Binder replacements against an N-acetyltransferase domain-containing protein

Target, an N-acetyltransferase domain-containing protein from Bacteroidota: MNIRKGEKKDMKAVLDLIQELATFEKEPDAVVVTVADLERDGFGDYPLFHTFVAEVNGRIVGIALYYYRYSTWKGKTIHLEDLIVKEDMRGAGVGFELYSKIIEQGKIDKVRRIEWAVLDWNTPAIDFYIKSGAKILEDWRVAQMDENGINEFLSKL

Starting minibinder: SERERLSEAFFAAISRMPDEDLTDEELAVYRRGFDYMAPPRSGGREADDEIIRLMAEIVERHR

Predicted complex (target, then binder):
Amino acid sequence: MNIRKGEKKDMKAVLDLIQELATFEKEPDAVVVTVADLERDGFGDYPLFHTFVAEVNGRIVGIALYYYRYSTWKGKTIHLEDLIVKEDMRGAGVGFELYSKIIEQGKIDKVRRIEWAVLDWNTPAIDFYIKSGAKILEDWRVAQMDENGINEFLSKL
Amino acid sequence: SERERLSEAFFAAISRMPDEDLTDEELAVYRRGFDYMAPPRSGGREADDEIIRLMAEIVERHR
Repeated sequence: MNIRKGEKKDMKAVLDLIQELATFEKEPDAVVVTVADLERDGFGDYPLFHTFVAEVNGRIVGIALYYYRYSTWKGKTIHLEDLIVKEDMRGAGVGFELYSKIIEQGKIDKVRRIEWAVLDWNTPAIDFYIKSGAKILEDWRVAQMDENGINEFLSKL
Repeated sequence: SERERLSEAFFAAISRMPDEDLTDEELAVYRRGFDYMAPPRSGGREADDEIIRLMAEIVERHR
């Protein structure tokens, strides 16, 4: 198994893994991003995200997709958006190696925080993250406004 | 499923053990089990029988 930086040529396989997960979670229509979007947004003059890919025999079997955020308390930080292992490759340690690579990247970049979301009912993952040294924040809520909400708010101005 | 429930229960038990109490081999098994528990939105595929058995042995050894 080889873990390397994802390249533009990998974005079809990256999107396939994102779609596989969305379909498994019973949200097959939720993924609206295309390969062209990933190529433009990840490999242009101002990359919006970065990836590590796990590769076995020339096939991509897992990904970690992340991007930088800015914290007014901590400066540049890493947000881990996706950590995905292909179904038939689970149990080989691929997920842990990708997770470790993200933590290592945080040290290389000298970030003061790495963050991600985990579903509140996924107790096994939460337990793993706590054991690995992460803390679960229970006081903050995430607010989101979708396109309709944006348009509706502005139409009232 | 029963297999999902067992794998999660053993994984949770190992999660409560201090790292210094686990051997390198036991930690490797635990880390293989993590593949079934991550990512943020994905709950389990069932761990295979080998992983479930190995985790059960860790739990029994540390009783």

All structures and binding outcomes below are computer predictions, not measurements.

1. The first candidate has serine in place of binder Ala12, a first-helix residue that grazes target Asp127. The predicted effect on binding is favorable, and this becomes the working design. The added hydroxyl hydrogen-bonds to Asp127, which probably explains the gain.

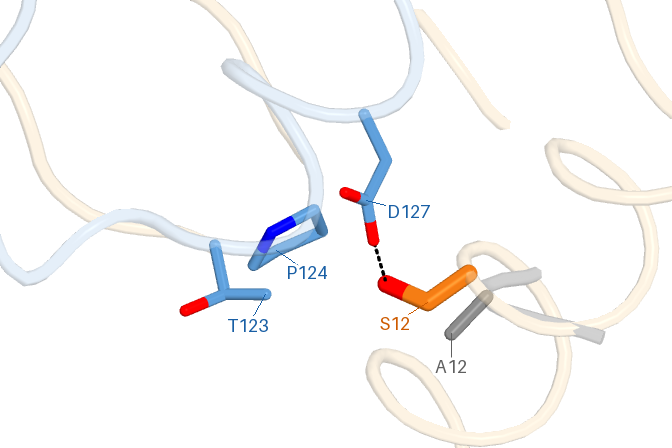
Serine (orange) in place of Ala12 (gray), with target Thr123, Pro124 and Asp127 in blue. Dashes in these pictures mark polar contacts in a single prediction; the discussion ignores those that don't recur across predictions.

2. Leucine takes the place of Phe34, whose ring reaches from the second helix to target Leu83, Gly95, Phe96, Phe128 and Tyr129. So edited, the binder is expected to bind far less strongly, and Phe34 stays. No reliable complex emerges. Leucine is probably too small to fill this aromatic pocket.

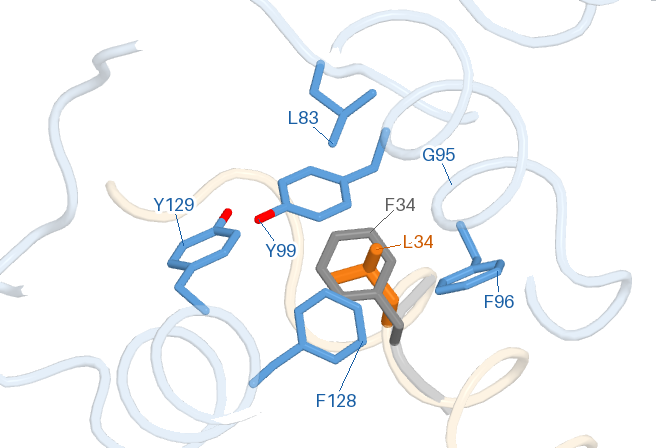
Leucine in place of Phe34, with target Leu83, Phe96, Tyr99, Phe128 and Tyr129.

3. This candidate has asparagine in place of Ser15, which rests against target Asp127, and isoleucine in place of loop residue Met17, whose backbone hydrogen-bonds to target Lys131. Modelled binding is weaker than in the working design, and the pair is dropped. Ile17 keeps the backbone bond and Asn15 bonds to the backbone of target Pro124, but binder Ser12 loses its bond to Asp127, a possible cause.

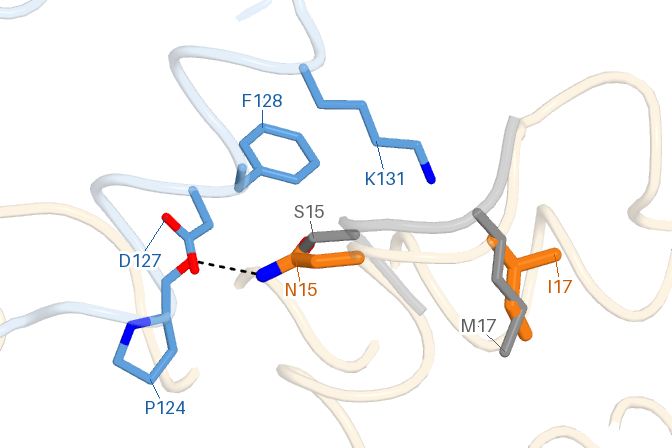
Asparagine and isoleucine in place of Ser15 and Met17, with target Pro124, Asp127, Phe128 and Lys131.

4. Valine in place of Pro40 and proline in place of Gly44 alter the loop after the second helix. Pro40 only brushes the target around Glu81, Leu83 and Ala117, as Gly44 does at Asn122. The computed effect is favorable, and both are kept. Val40 meets target Leu80, Asp82, Leu83 and Trp116, while Pro44 meets Trp121, Asn122 and Pro124. Closer nonpolar contact probably helps, though neither replacement is tested alone.

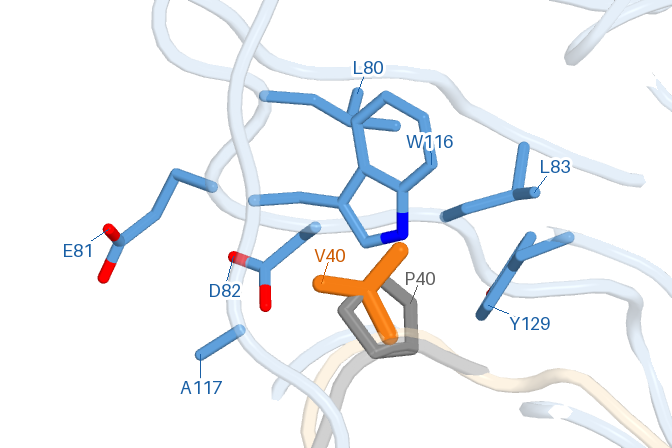
Valine in place of Pro40, with target Leu80, Asp82, Leu83 and Trp116.

5. Isoleucine in place of Met17, the backbone partner of target Lys131, now comes alone. The edited binder is predicted to bind more strongly, and Ile17 joins the working design. The backbone bond persists, while binder Val40 trades target Leu80 and Leu83 for Phe24 and Arg90. The local contacts do not explain the gain.

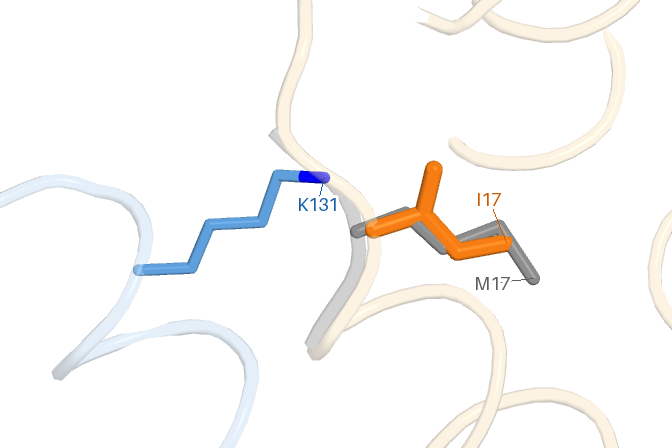
Isoleucine in place of Met17, with target Lys131.

6. Leucine goes in place of Asp19, which forms a salt bridge with target Lys131, and asparagine in place of Met37, which touches target Pro124 and bonds through its backbone to Asn122. Predicted binding is much weaker, and both are discarded. The binder finds no dependable placement. Losing the charge pair, the nonpolar contact or both could be responsible.

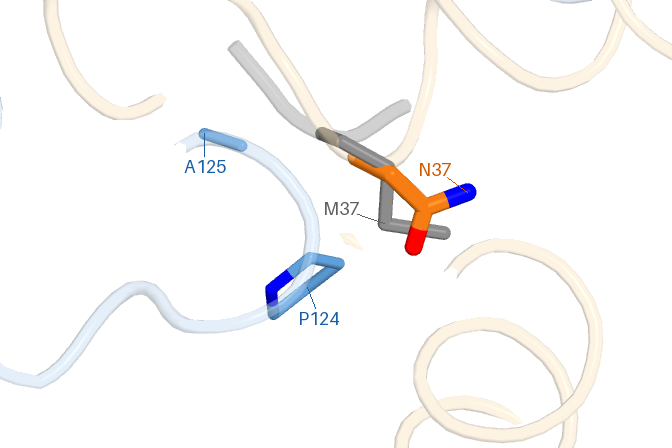
Asparagine in place of Met37, with target Pro124 and Ala125.

7. This candidate has valine in place of Phe11, which contacts target Pro124 and Phe128, and phenylalanine in place of Tyr36, which lies against target Arg90 and Gly91 and bonds to the Arg90 backbone. The predicted effect is strongly detrimental, and neither is kept. Val11 no longer reaches Phe128, and Phe36, lacking a hydroxyl, loses the hydrogen bond. Either loss may matter.

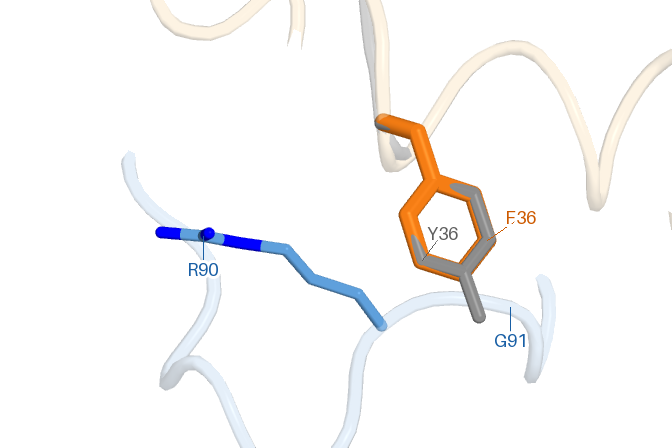
Phenylalanine in place of Tyr36, with target Arg90 and Gly91.

8. Arginine goes in place of Ala38, which touches target Tyr129, and lysine in place of Arg41, which forms salt bridges with target Glu25 and Asp82. With these loop replacements, the binder is expected to bind far less strongly, so the working design stands. No trustworthy complex is obtained. Arginine may be too bulky for alanine's space, but its effect is not isolated.

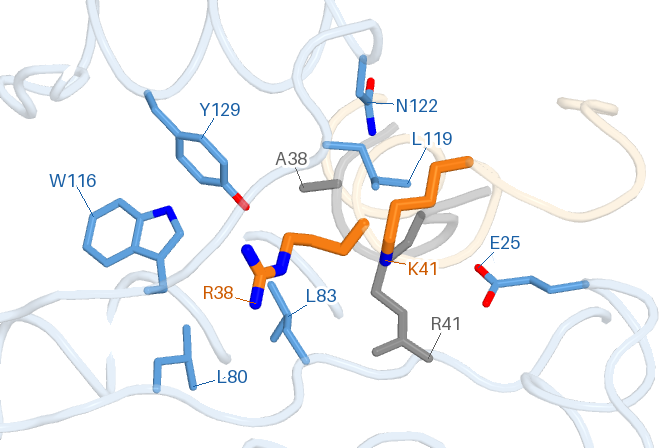
Arginine and lysine in place of Ala38 and Arg41, laid onto the earlier design's pose, with target Glu25, Leu83, Trp116 and Tyr129.

9. Asparagine in place of Ser15, beside target Asp127, is the sole replacement here. Computed binding is weaker than in the working design, and serine stays. As in candidate 3, Asn15 reaches target Pro124 and Phe128 while binder Ser12 loses its bond to Asp127. The larger side chain appears to disturb its neighbor one helical turn away.

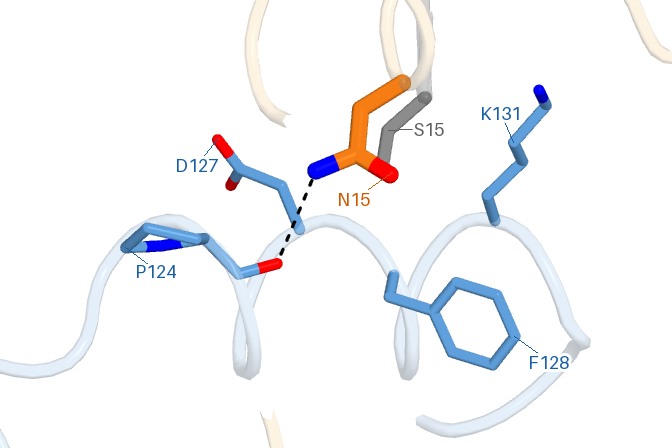
Asparagine in place of Ser15, with target Pro124, Asp127, Phe128 and Lys131.

10. Tryptophan in place of Pro44 accompanies histidine in place of Arg45. In the current working design, Pro44 touches target Phe24, and Arg45 touches Trp121 and Asn122. The modelled effect is detrimental, and both are dropped. Trp44 contacts target Leu21, Phe24 and Arg90, and His45 bonds to Asn122. Binder Val40 loses Phe24 and Arg90, suggesting that the new contacts come at the expense of existing ones.

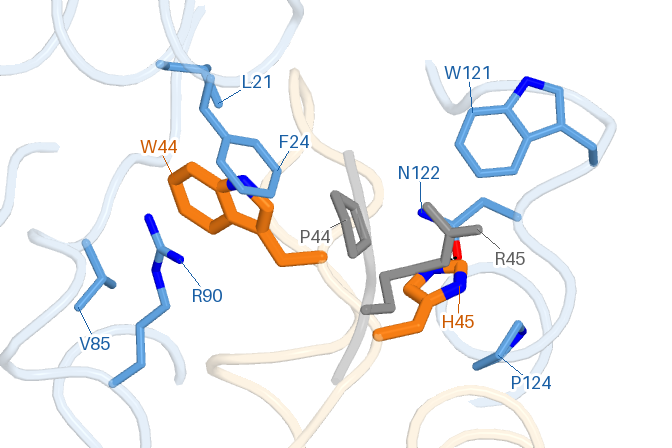
Tryptophan and histidine in place of Pro44 and Arg45, with target Leu21, Phe24, Arg90 and Asn122.

11. This candidate has glutamate in place of Ala9 and alanine in place of Gly33, helical positions without lasting target contact. The edited binder is predicted to bind less strongly and is set aside. Neither new residue engages the target, but binder Ser12 loses its bond to target Asp127, so the cost may be indirect.

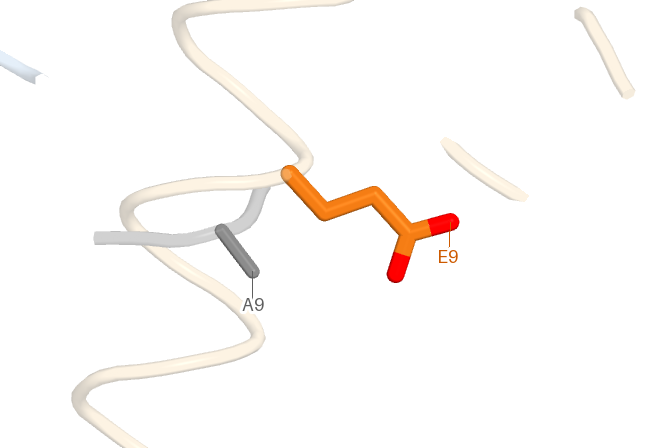
Glutamate in place of Ala9, with no target residue near enough to draw.

12. Glutamate in place of Ala9, away from steady target contact, is next tested alone. Predicted binding is far weaker than in the working design, and Ala9 stays. Glu9 finds no partner, and binder Ser12 and Ser15 both lose their interactions with target Asp127. Longer-range repulsion from that aspartate is one possible reason. Ala33 apparently softens the penalty in candidate 11.

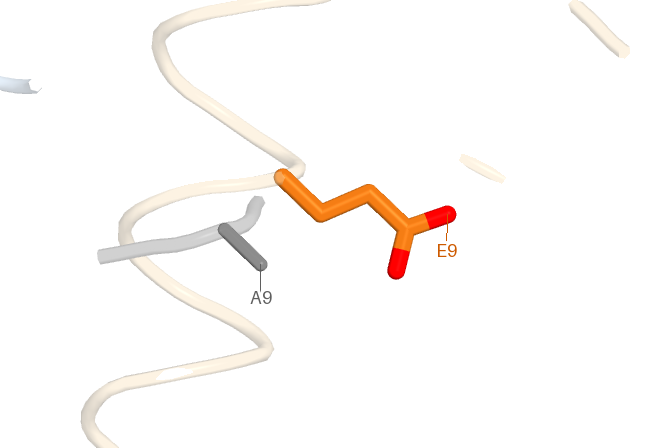
Glutamate alone in place of Ala9, with no target residue close enough to show.

13. Threonine goes in place of Phe11, which contacts target Pro124 and Phe128, and asparagine in place of Asp35, which hydrogen-bonds to the target backbone from Gly91 to Phe96. The computed effect is severely detrimental, and neither is retained. The complex cannot be modelled reliably. Asparagine probably suits this run of backbone amides less well than a carboxylate does, and threonine lacks the ring also lost in candidate 7, so either could contribute.

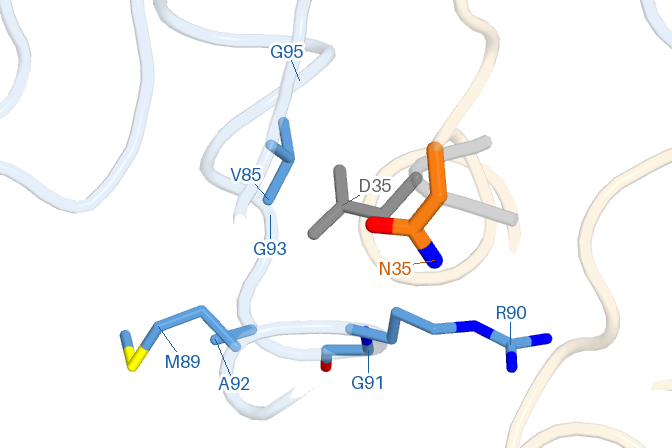
Asparagine in place of Asp35, with target Arg90, Gly91, Ala92, Gly93 and Gly95.

14. Aspartate takes the place of Ser15, next to target Asp127. This binder is expected to bind much less strongly, and serine again stays. No credible bound arrangement results. Aspartate may crowd the site as asparagine seems to, while adding repulsion between like charges.

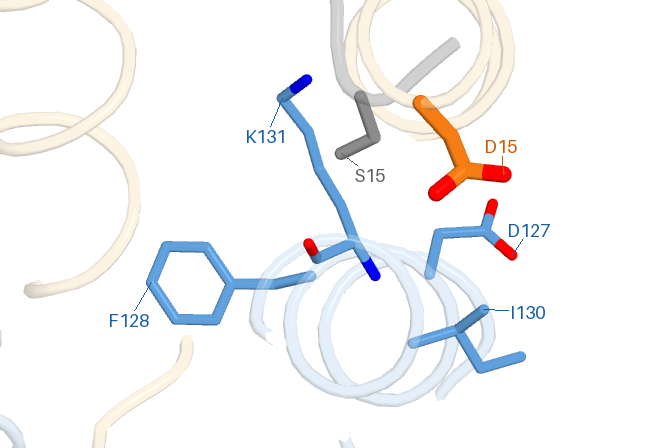
Aspartate in place of Ser15, with target Asp127, Phe128, Ile130 and Lys131.

15. Valine goes in place of Ile52, a third-helix residue with no persistent target contact. Modelled binding is weaker than in the working design, so Ile52 remains. Val52 also stays off the target, while contacts shift at binder Ala38, Pro39 and Val40. These shifts offer no clear explanation.

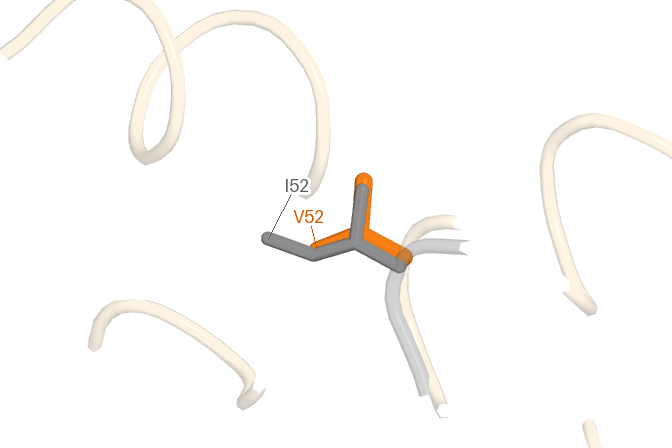
Valine in place of Ile52, with no target residue within drawing range.

16. Lysine in place of Arg41 accompanies glycine in place of Ser42. Arg41 pairs with target Glu25 and Asp82, while Ser42 bonds to Glu25 and touches Trp121. The predicted effect is favorable, and both are kept. Lys41 forms salt bridges with target Glu81 and Asp82, and the Gly42 backbone bonds to Asn122. Glycine's flexibility may help lysine reach these acids, though the contributions are not separated. Lysine's acceptance here makes Arg38 the likelier problem in candidate 8.

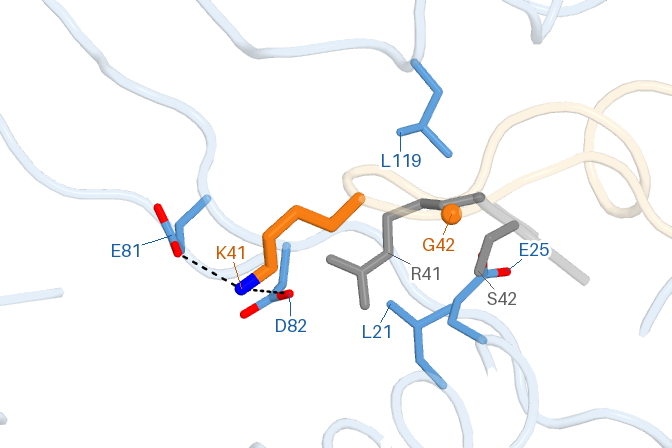
Lysine and glycine in place of Arg41 and Ser42, with the old binder laid onto the new pose beside target Glu25, Glu81 and Asp82.

Candidate 16 is the best design overall and is predicted to bind far better than the starting minibinder. It carries Ser12, Ile17, Val40, Lys41, Gly42 and Pro44.

Final sequence: SERERLSEAFFSAISRIPDEDLTDEELAVYRRGFDYMAPVKGGPREADDEIIRLMAEIVERHR

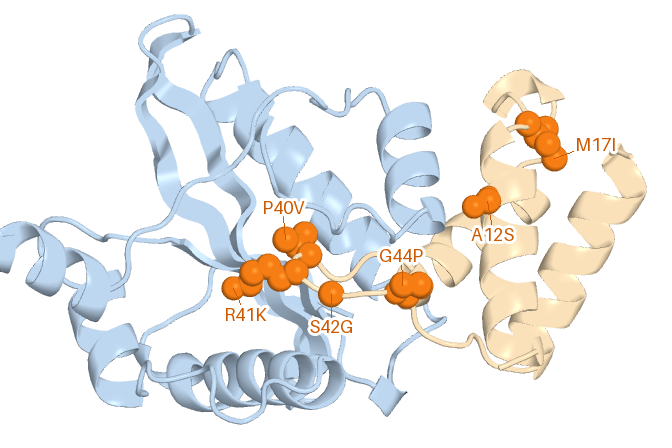
The final complex, with the target pale blue, the binder pale orange and side chains that differ from the start as orange spheres.

The predictions favor an aromatic residue at binder position 34, in the target pocket lined by Phe96, Phe128 and Tyr129. They also favor small, neutral serines at 12 and 15 beside target Asp127, and isoleucine at 17. Paired replacements suggest, less directly, keeping binder Phe11 and Met37 against target Pro124, Asp19 opposite Lys131, and Asp35 and Tyr36 bonded to the target backbone around Arg90 and Gly91. In the binder loop, the favored combination is compact nonpolar residues at 40 and 44, lysine at 41 facing target Glu81 and Asp82, and glycine at 42.

The predictions disfavor leucine at 34, asparagine or aspartate at 15, glutamate at 9 and valine at 52, although the last two positions make no steady target contact. Bulky residues at 38 and 44 are also suspect, on paired evidence only.